The target is a bacterial protein containing a ricin B lectin domain, and the chain shown may be only one domain of it.

Target sequence: MGVYIIEYGQDTNFVLAVQDQMLGSSVVIKNKKGLAPRYAFWDVDFDSGVISLNSSGGGIAIGATPIAAESYAKLALRQDAIHFDFFLHPGYLMVDVNPPLCLDVKDRRIADGTPTWLYPYNGSPAQQWNLIPLRNLNAFE

The binder is a nanobody with this starting sequence: QLQLVESGGGLVQAGGSMRLSCAASRNIDNYIEGWHRQAPGKQRELVAKIGLKTEYYADSVKGRFTISRDNTKNTVYLQMNSLKVEDTAVYYCAALSQNEAKFYWGQGTQVTVSS

Structure prediction before any mutation:
Amino acid sequence: MGVYIIEYGQDTNFVLAVQDQMLGSSVVIKNKKGLAPRYAFWDVDFDSGVISLNSSGGGIAIGATPIAAESYAKLALRQDAIHFDFFLHPGYLMVDVNPPLCLDVKDRRIADGTPTWLYPYNGSPAQQWNLIPLRNLNAFE
Amino acid sequence: QLQLVESGGGLVQAGGSMRLSCAASRNIDNYIEGWHRQAPGKQRELVAKIGLKTEYYADSVKGRFTISRDNTKNTVYLQMNSLKVEDTAVYYCAALSQNEAKFYWGQGTQVTVSS
């Protein structure tokens, strides 16, 4: 598990972020320039598939209620988090249900505060995410 | 920088068995490893993966395929039993580095199941 910025594949100036650090807060995209780390640094556990807000110490993670198409992504307690699959379709934040869902930017609107939600996987670049490890940006140690 | 080399593919008759191997160029203890396949005209699909404590299999291969890892040899295996013609595909080994958030892919090995 490590600390990441999660860039939107369609426009890497935008990253996965939260409006505030509280339970129920919307998980959105935001321009990364000037964005404080506490809103946009994620702990990613690739084995469990849980993506936690780093500033929460791992107790608060990306969730959706219900796990269904068009459910908005929001901060939830870790025990209620989405378990993403990183192997089903690499480059996508997949939820292994039928039909498969992924984390998607609502209406493909590239703007500060645009919500993310679960949406049917379509294989397009507009649903892709780049996970950038912060360890690689700071030096080996 | 991680290199993955598949071996063990080839021609096999339906109902037969085959074992694929994926040798890694370095230690893979903290990687998630898996196999994808791509049949002609289809998208690449996940077949099986092995994490630290869990295994996953696609519904189409459950009960017939087994993934395993030998960390002393840096090698991942896919044992394929009761093969069907629809298992015909190029099989790709994949590894996900948790340190780099990067997928590494092998070049693929052809598996052809004849009736």
């Amino acid at each position: 598990m490590g600390v990441y910025i999660i860039e939107y594949g369609q426009d890497t100036n935008f990253v996965l972020a939260v409006q505030d650090q509280m339970l129920g807060s919307s998980v959105v995209i935001k321009n990364k320039k000037g964005l404080a780390p506490r809103y946009a640094f994620w702990d990613v556990d690739f084995d469990s598939g849980v993506i936690s807000l780093n500033s929460s110490g791992g107790g608060i993670a990306i969730g959706a209620t219900p796990i269904a198409a068009e459910s908005y992504a929001k901060l939830a307690l870790r025990q209620d988090a989405i378990h993403f699959d990183f192997f089903l379709h690499p480059g996508y934040l997949m939820v292994d249900v039928n039909p498969p869902l992924c984390l998607d930017v609502k209406d493909r609107r590239i703007a500060d505060g645009t919500p993310t939600w679960l949406y049917p996987y379509n294989g397009s670049p507009a649903q892709q995410w780049n996970l950038i490890p912060l360890r690689n940006l700071n030096a080996f140690e | 920088q991680l290199q993955l080399v598949e071996s063990g593919g080839g021609l096999v008759q339906a109902g037969g068995s085959m074992r694929l191997s994926c040798a890694a160029s370095r230690n893979i203890d903290n990687y998630i490893e898996g196999w994808h396949r791509q049949a002609p005209g289809k998208q690449r699909e996940l077949v099986a993966k092995i994490g630290l404590k869990t295994e996953y299999y696609a519904d189409s291969v459950k009960g017939r395929f087994t993934i395993s890892r030998d960390n002393t040899k840096n090698t991942v295996y896919l044992q394929m039993n009761s093969l069907k013609v629809e298992d015909t595909a190029v099989y790709y080994c994949a590894a996900l580095s948790q340190n780099e958030a990067k997928f590494y892919w092998g070049q693929g090995t052809q598996v052809t199941v004849s009736s």

The site on the target combines strand residues Y4, L131 and P133 with loop residues F46, D47, D85 to P90, and D96. Numbering runs sequentially along each chain and follows no antibody scheme. All structures and effects on binding described here are computed, with none measured. Substitutions are always in the binder, and each variant is built on and compared with the current lead, which at first is the starting design.

## Variant 1: E100T

In the binder's CDR3, E100 only grazes target P133 and R135. What does E100T do?

Predicted binding is much stronger, and this variant becomes the current lead. T100 itself just brushes target Y4, L131 and P133, while binder L96 takes over from F103 against target F86. The benefit may come from removing a charge from a largely nonpolar patch.

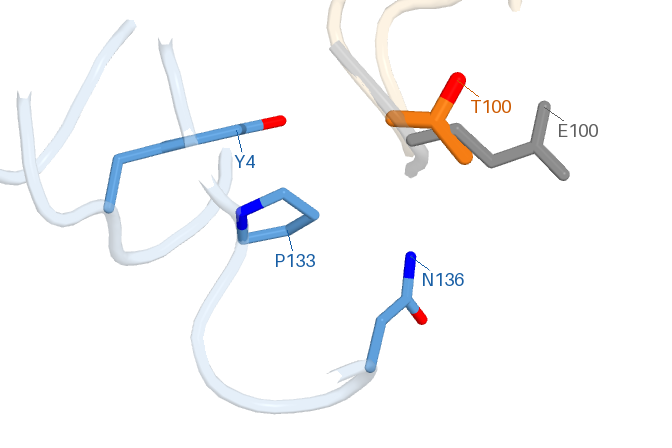
E100T near target Y4, P133 and N136, with the old side chain gray, the new one orange and target residues blue. Only one of the repeated predictions is pictured each time, with dashes for its possible hydrogen bonds; a bond that most other predictions lack is treated as absent in the text.

## Variant 2: L52H/Q98I

Binder L52 in CDR2 makes a backbone hydrogen bond to target D47, while Q98 in CDR3 makes one to target Y4 and rests on F46. How does L52H/Q98I fare?

The pair is predicted to diminish binding and is dropped. I98 still meets target F46, but both hydrogen bonds disappear, and either loss could be responsible.

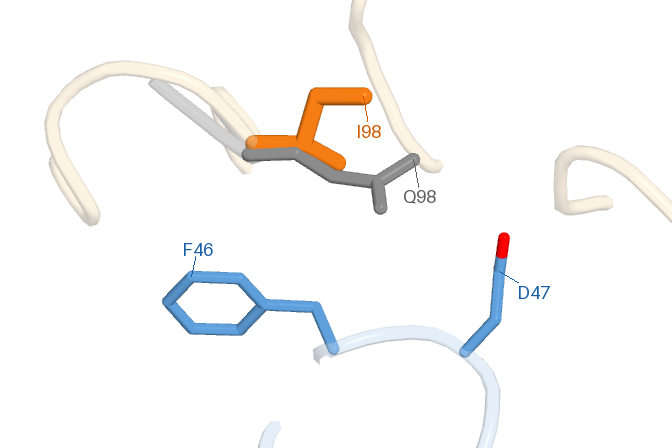
Q98I beside target F46 and D47.

## Variant 3: K49I/F103V

Binder K49 in CDR2 forms a salt bridge with target D85 and lies against F87. In CDR3, F103 covers target F87 and P90. What follows from K49I/F103V?

Predicted binding is far weaker, so the lead stands. The variant cannot be placed reliably on the target, leaving its contacts unknown. Shortening two side chains around target F87 plausibly leaves that ring poorly enclosed.

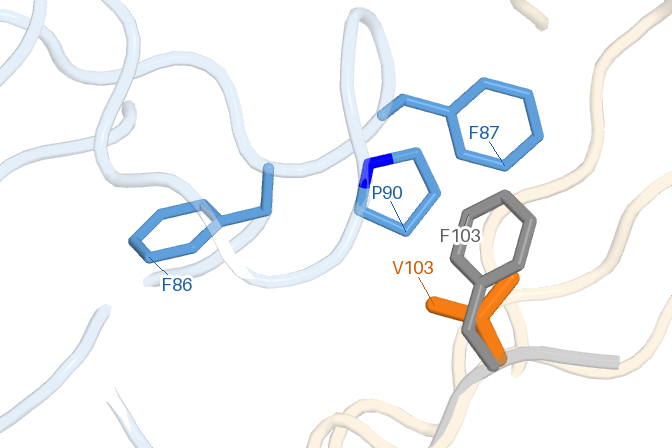
F103V laid onto the earlier design's pose, with target F86, F87 and P90.

## Variant 4: I32V/N99D

In CDR1, I32 touches target F46 and F87, and in CDR3, N99 has backbone hydrogen bonds to target Y4 and R135. What is the effect of I32V/N99D?

This variant is set aside because predicted binding is weaker. The shorter V32 no longer reaches target F46, and D99 keeps only the bond to Y4. Lost nonpolar contact and the lost bond may both contribute.

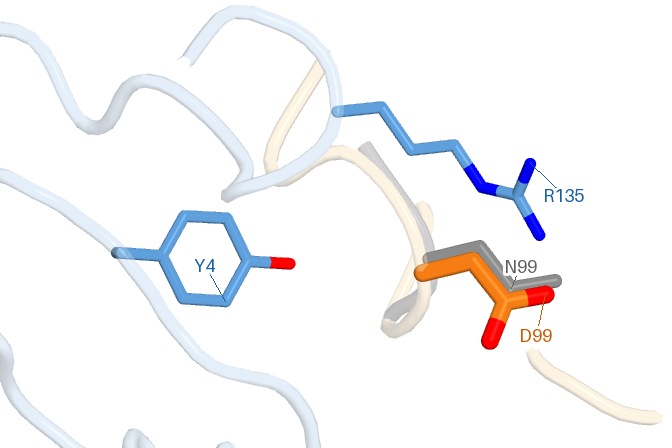
N99D with target Y4 and R135.

## Variant 5: A101V

The methyl group of A101 in CDR3 sits among target Y4, F46 and L131. How does A101V compare?

It is predicted to diminish binding sharply, and alanine stays. Valine adds contact with target P133, but binder L46 leaves target L88, L96 leaves target F86, and N99 loses its bond to target Y4. A branched side chain here seems to push other parts of the interface apart.

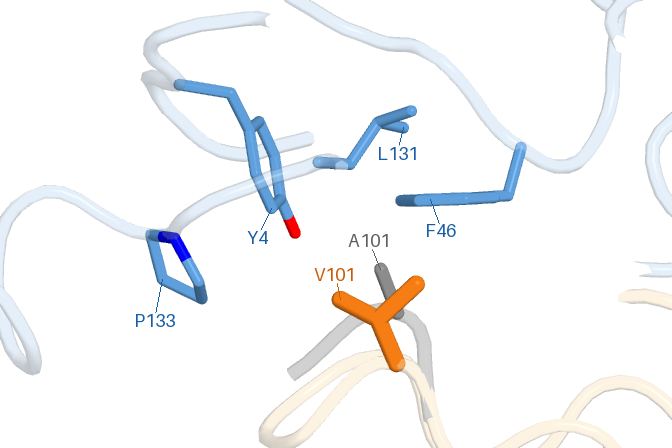
A101V among target Y4, F46, L131 and P133.

## Variant 6: K53T/N99D

Backbone hydrogen bonds link K53 in CDR2 to target D47, and binder N99 to target Y4 and R135. What comes of K53T/N99D?

Predicted binding is essentially unchanged, and neither substitution is kept. T53 adds a hydrogen bond to target D47, and D99 trades its backbone bond to R135 for a salt bridge. Such polar contacts may only repay the cost of displacing water. The result also hints that I32V was the costly part of variant 4.

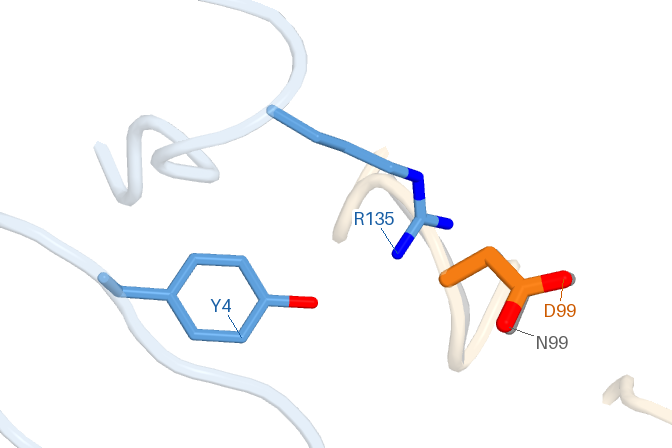
N99D alongside target Y4 and R135.

## Variant 7: A101Y

Binder A101 contacts target Y4, F46 and L131. What happens when A101Y places a ring there?

Much weaker binding is predicted, and the substitution is discarded. Y101 keeps target F46 and L131 and reaches F86, but gives up Y4. Since valine also fares badly, this position probably has room only for a very small side chain.

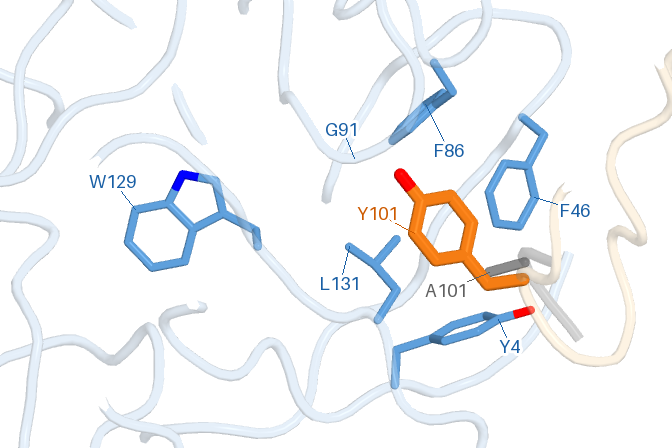
A101Y with target Y4, F46, F86, G91, W129 and L131.

## Variant 8: L96M/F103N

In CDR3, L96 nestles against target F46, F86 and F87, and F103 against target F87 and P90. Where does L96M/F103N leave the design?

Predicted binding falls steeply, and the lead is retained. No dependable bound arrangement emerges. Both variants that remove binder F103 behave this way, which suggests that its ring matters, although each carries a second substitution.

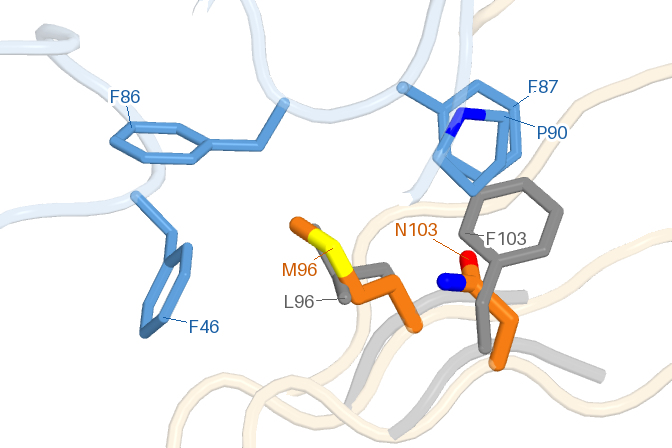
L96M/F103N with target F46, F86, F87 and P90.

## Variant 9: I32L/K53F

Binder I32 spans target F46 and F87, while K53 has a backbone hydrogen bond to target D47. What does I32L/K53F do?

The combination is predicted to diminish binding and goes no further. L32 keeps both rings and also touches target D47, but F53 loses the hydrogen bond, and binder A94 parts from target F87. Different branching at 32 or an aromatic ring at 53 may disturb the fit.

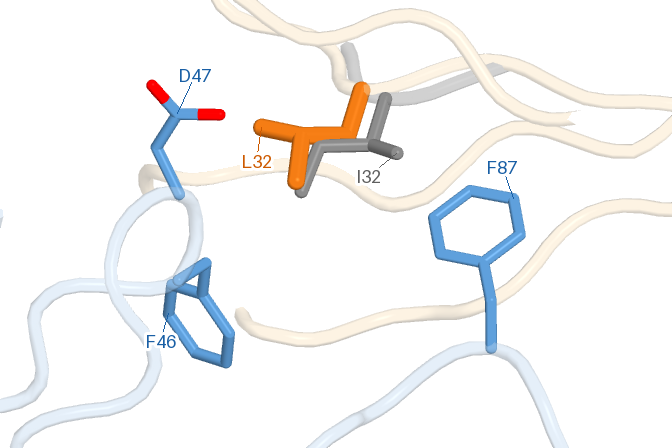
I32L beside target F46, D47 and F87.

## Variant 10: L96F/Q98K

Binder L96 meets target F46, F86 and F87, and Q98 touches target F46 while bonding to Y4 through the backbone. How does L96F/Q98K turn out?

Predicted binding is weaker, so both are left behind. F96 meets the same three rings, and K98 gains a salt bridge with target D47 but loses the Y4 bond. Binder I32 also loses target F46, and L52 its bond to D47, though it now lies against that residue. The new charge pair apparently cannot offset these shifts.

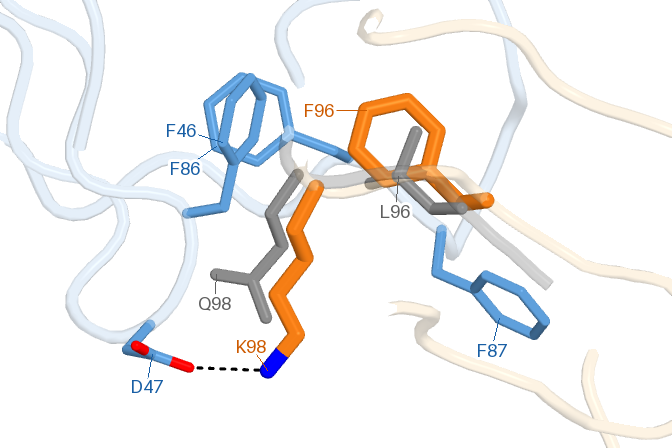
L96F/Q98K with target F46, D47, F86 and F87.

## Variant 11: E55I/Y56K

In CDR2, E55 has no lasting contact with the target, and Y56 only skims target D96. What results from E55I/Y56K?

The pair is predicted to boost binding and joins E100T in the current lead. K56 forms salt bridges with target D85 and D96, while I55 still makes no consistent contact. Lysine between two carboxylates is the likely reason, though removing the negative charge of E55 could also help.

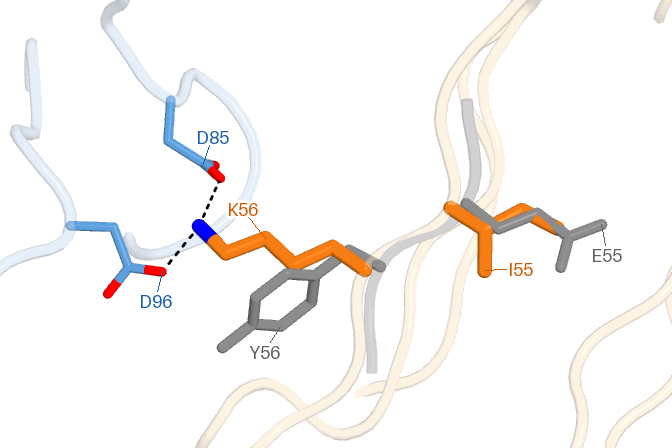
E55I/Y56K with target D85 and D96.

## Variant 12: Q98M/N99V

In the current lead, Q98 and N99 each make a backbone hydrogen bond to target Y4, and Q98 also lies on target F46. What does Q98M/N99V change?

Predicted binding is stronger, and both substitutions are carried forward. Those contacts all survive, and framework H36 gains a hydrogen bond to the backbone of target L88, while binder A101 slips off Y4. Flexible, nonpolar methionine may suit target F46 better than glutamine does, but its share cannot be separated from valine's.

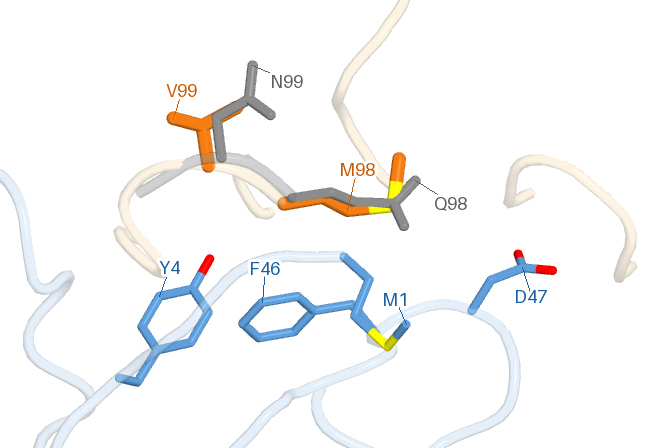
Q98M/N99V near target M1, Y4, F46 and D47.

## Variant 13: M98Y

Binder M98 now rests on target F46 and holds the backbone bond to Y4. How does M98Y compare?

Tyrosine is predicted to diminish binding, so methionine remains. Y98 keeps both contacts and also presses against target D47 and hydrogen-bonds to it. Binder K53 and T54 lose their own bonds to D47, suggesting that the ring competes with CDR2 for that residue.

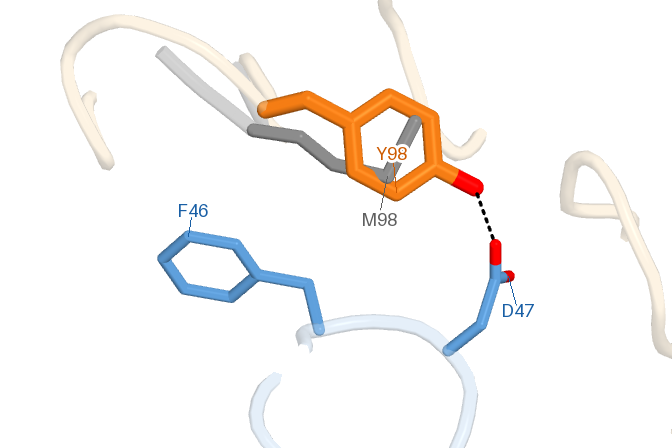
M98Y beside target F46 and D47.

## Variant 14: K49N/T54Y

In CDR2, K49 pairs with target D85 and touches F87, while T54 lies against target D47 and hydrogen-bonds to it. What is the effect of K49N/T54Y?

Predicted binding stays about level, and the lead is unchanged. N49 keeps target F87 without the salt bridge, and Y54 lies along target D47 and S48 without the hydrogen bond. The added surface may compensate, or the bridge may matter little with binder K56 also paired to D85.

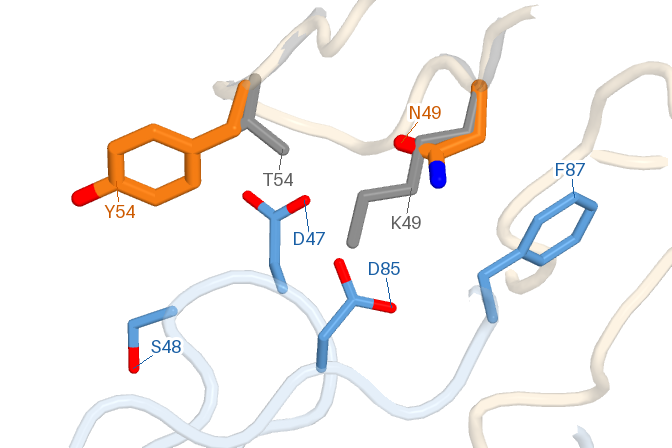
K49N/T54Y with target D47, S48, D85 and F87.

## Variant 15: K56H/T100E

Binder K56 bridges target D85 and D96, and T100 lightly brushes target Y4, L131 and P133. What follows from K56H/T100E?

Binding is predicted to be far weaker, and the pair is rejected. H56 offers a hydrogen bond to target D96 in place of the salt bridges, and binder T54 sits less snugly on target D47. E100 touches as lightly as threonine did, but it reverses variant 1, so its charge probably accounts for part of the loss.

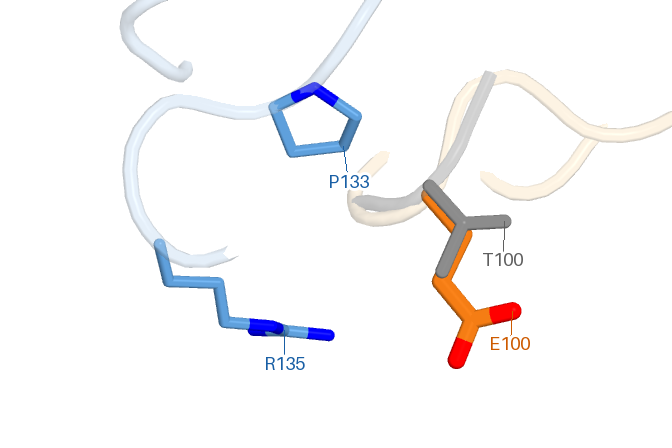
T100E near target P133 and R135.

## Variant 16: M98W

Binder M98 contacts target F46 and makes a backbone bond to Y4. What happens with M98W?

The substitution is predicted to diminish binding greatly and is not adopted. W98 retains both contacts and extends to target D47, while binder H36 loses its bond to target L88. As with tyrosine, a bulky ring reaching D47 may strain the fit, though the contacts hardly explain so large a drop.

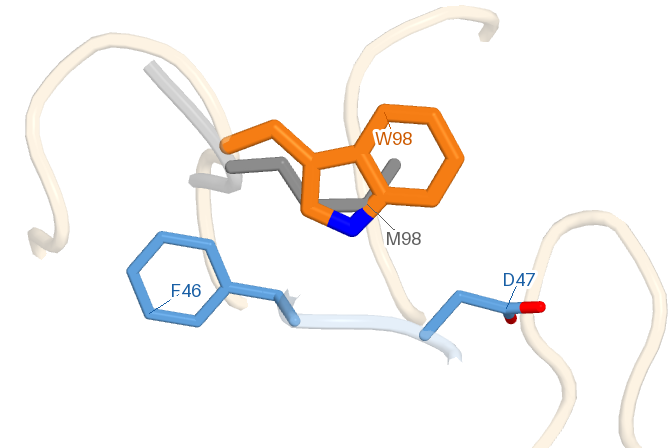
M98W beside target F46 and D47.

## Variant 17: K56E/L96F

Binder K56 pairs with target D85 and D96, and binder L96 sits against target F46, F86 and F87. How does K56E/L96F fare?

Predicted binding is much weaker, and the lead holds. F96 touches the same rings, but E56 puts a negative charge beside both target aspartates. Repulsion is the likeliest cause, with the extra bulk at binder position 96 possibly adding to it.

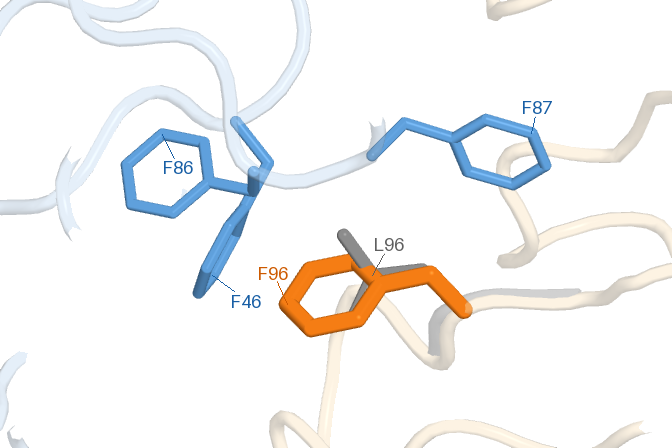
L96F among target F46, F86 and F87.

## What the target wants

The best design overall is variant 12, which carries E55I/Y56K/Q98M/N99V/T100 as its altered positions, the last from E100T. Its interface is modelled with confidence, and its predicted binding is far stronger than that of the starting design.

Final sequence: QLQLVESGGGLVQAGGSMRLSCAASRNIDNYIEGWHRQAPGKQRELVAKIGLKTIKYADSVKGRFTISRDNTKNTVYLQMNSLKVEDTAVYYCAALSMVTAKFYWGQGTQVTVSS

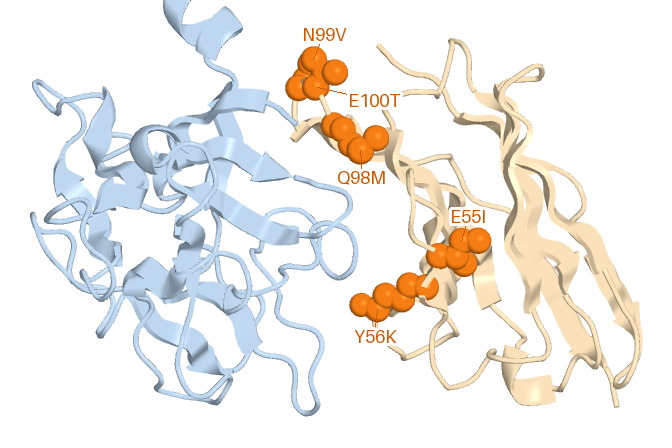
The final complex, with the target pale blue, the binder pale orange and side chains that differ from the start as orange spheres.

The predictions favor a close, mostly nonpolar fit around target F46 and F87. Binder I32 and L96 touch both rings, while H36, L46, K49, A94 and F103 surround F87, and F103 and W105 cover target P90. The best-ranked designs keep isoleucine at 32, leucine at 96 and phenylalanine at 103, although these are only varied in pairs. Single substitutions give firmer support to tiny alanine at 101, neutral threonine over glutamate at 100, and flexible methionine over large aromatics at 98.

Around this core, the predictions favor a positive charge at binder position 56 facing target D85 and D96. They also favor preserving the hydrogen bonds from binder residues 52 to 54 to target D47, and the backbone bonds from 98 and 99 to target Y4. They argue against acidic residues at 56 or 100, added bulk at 101, and new contacts gained at the expense of existing ones.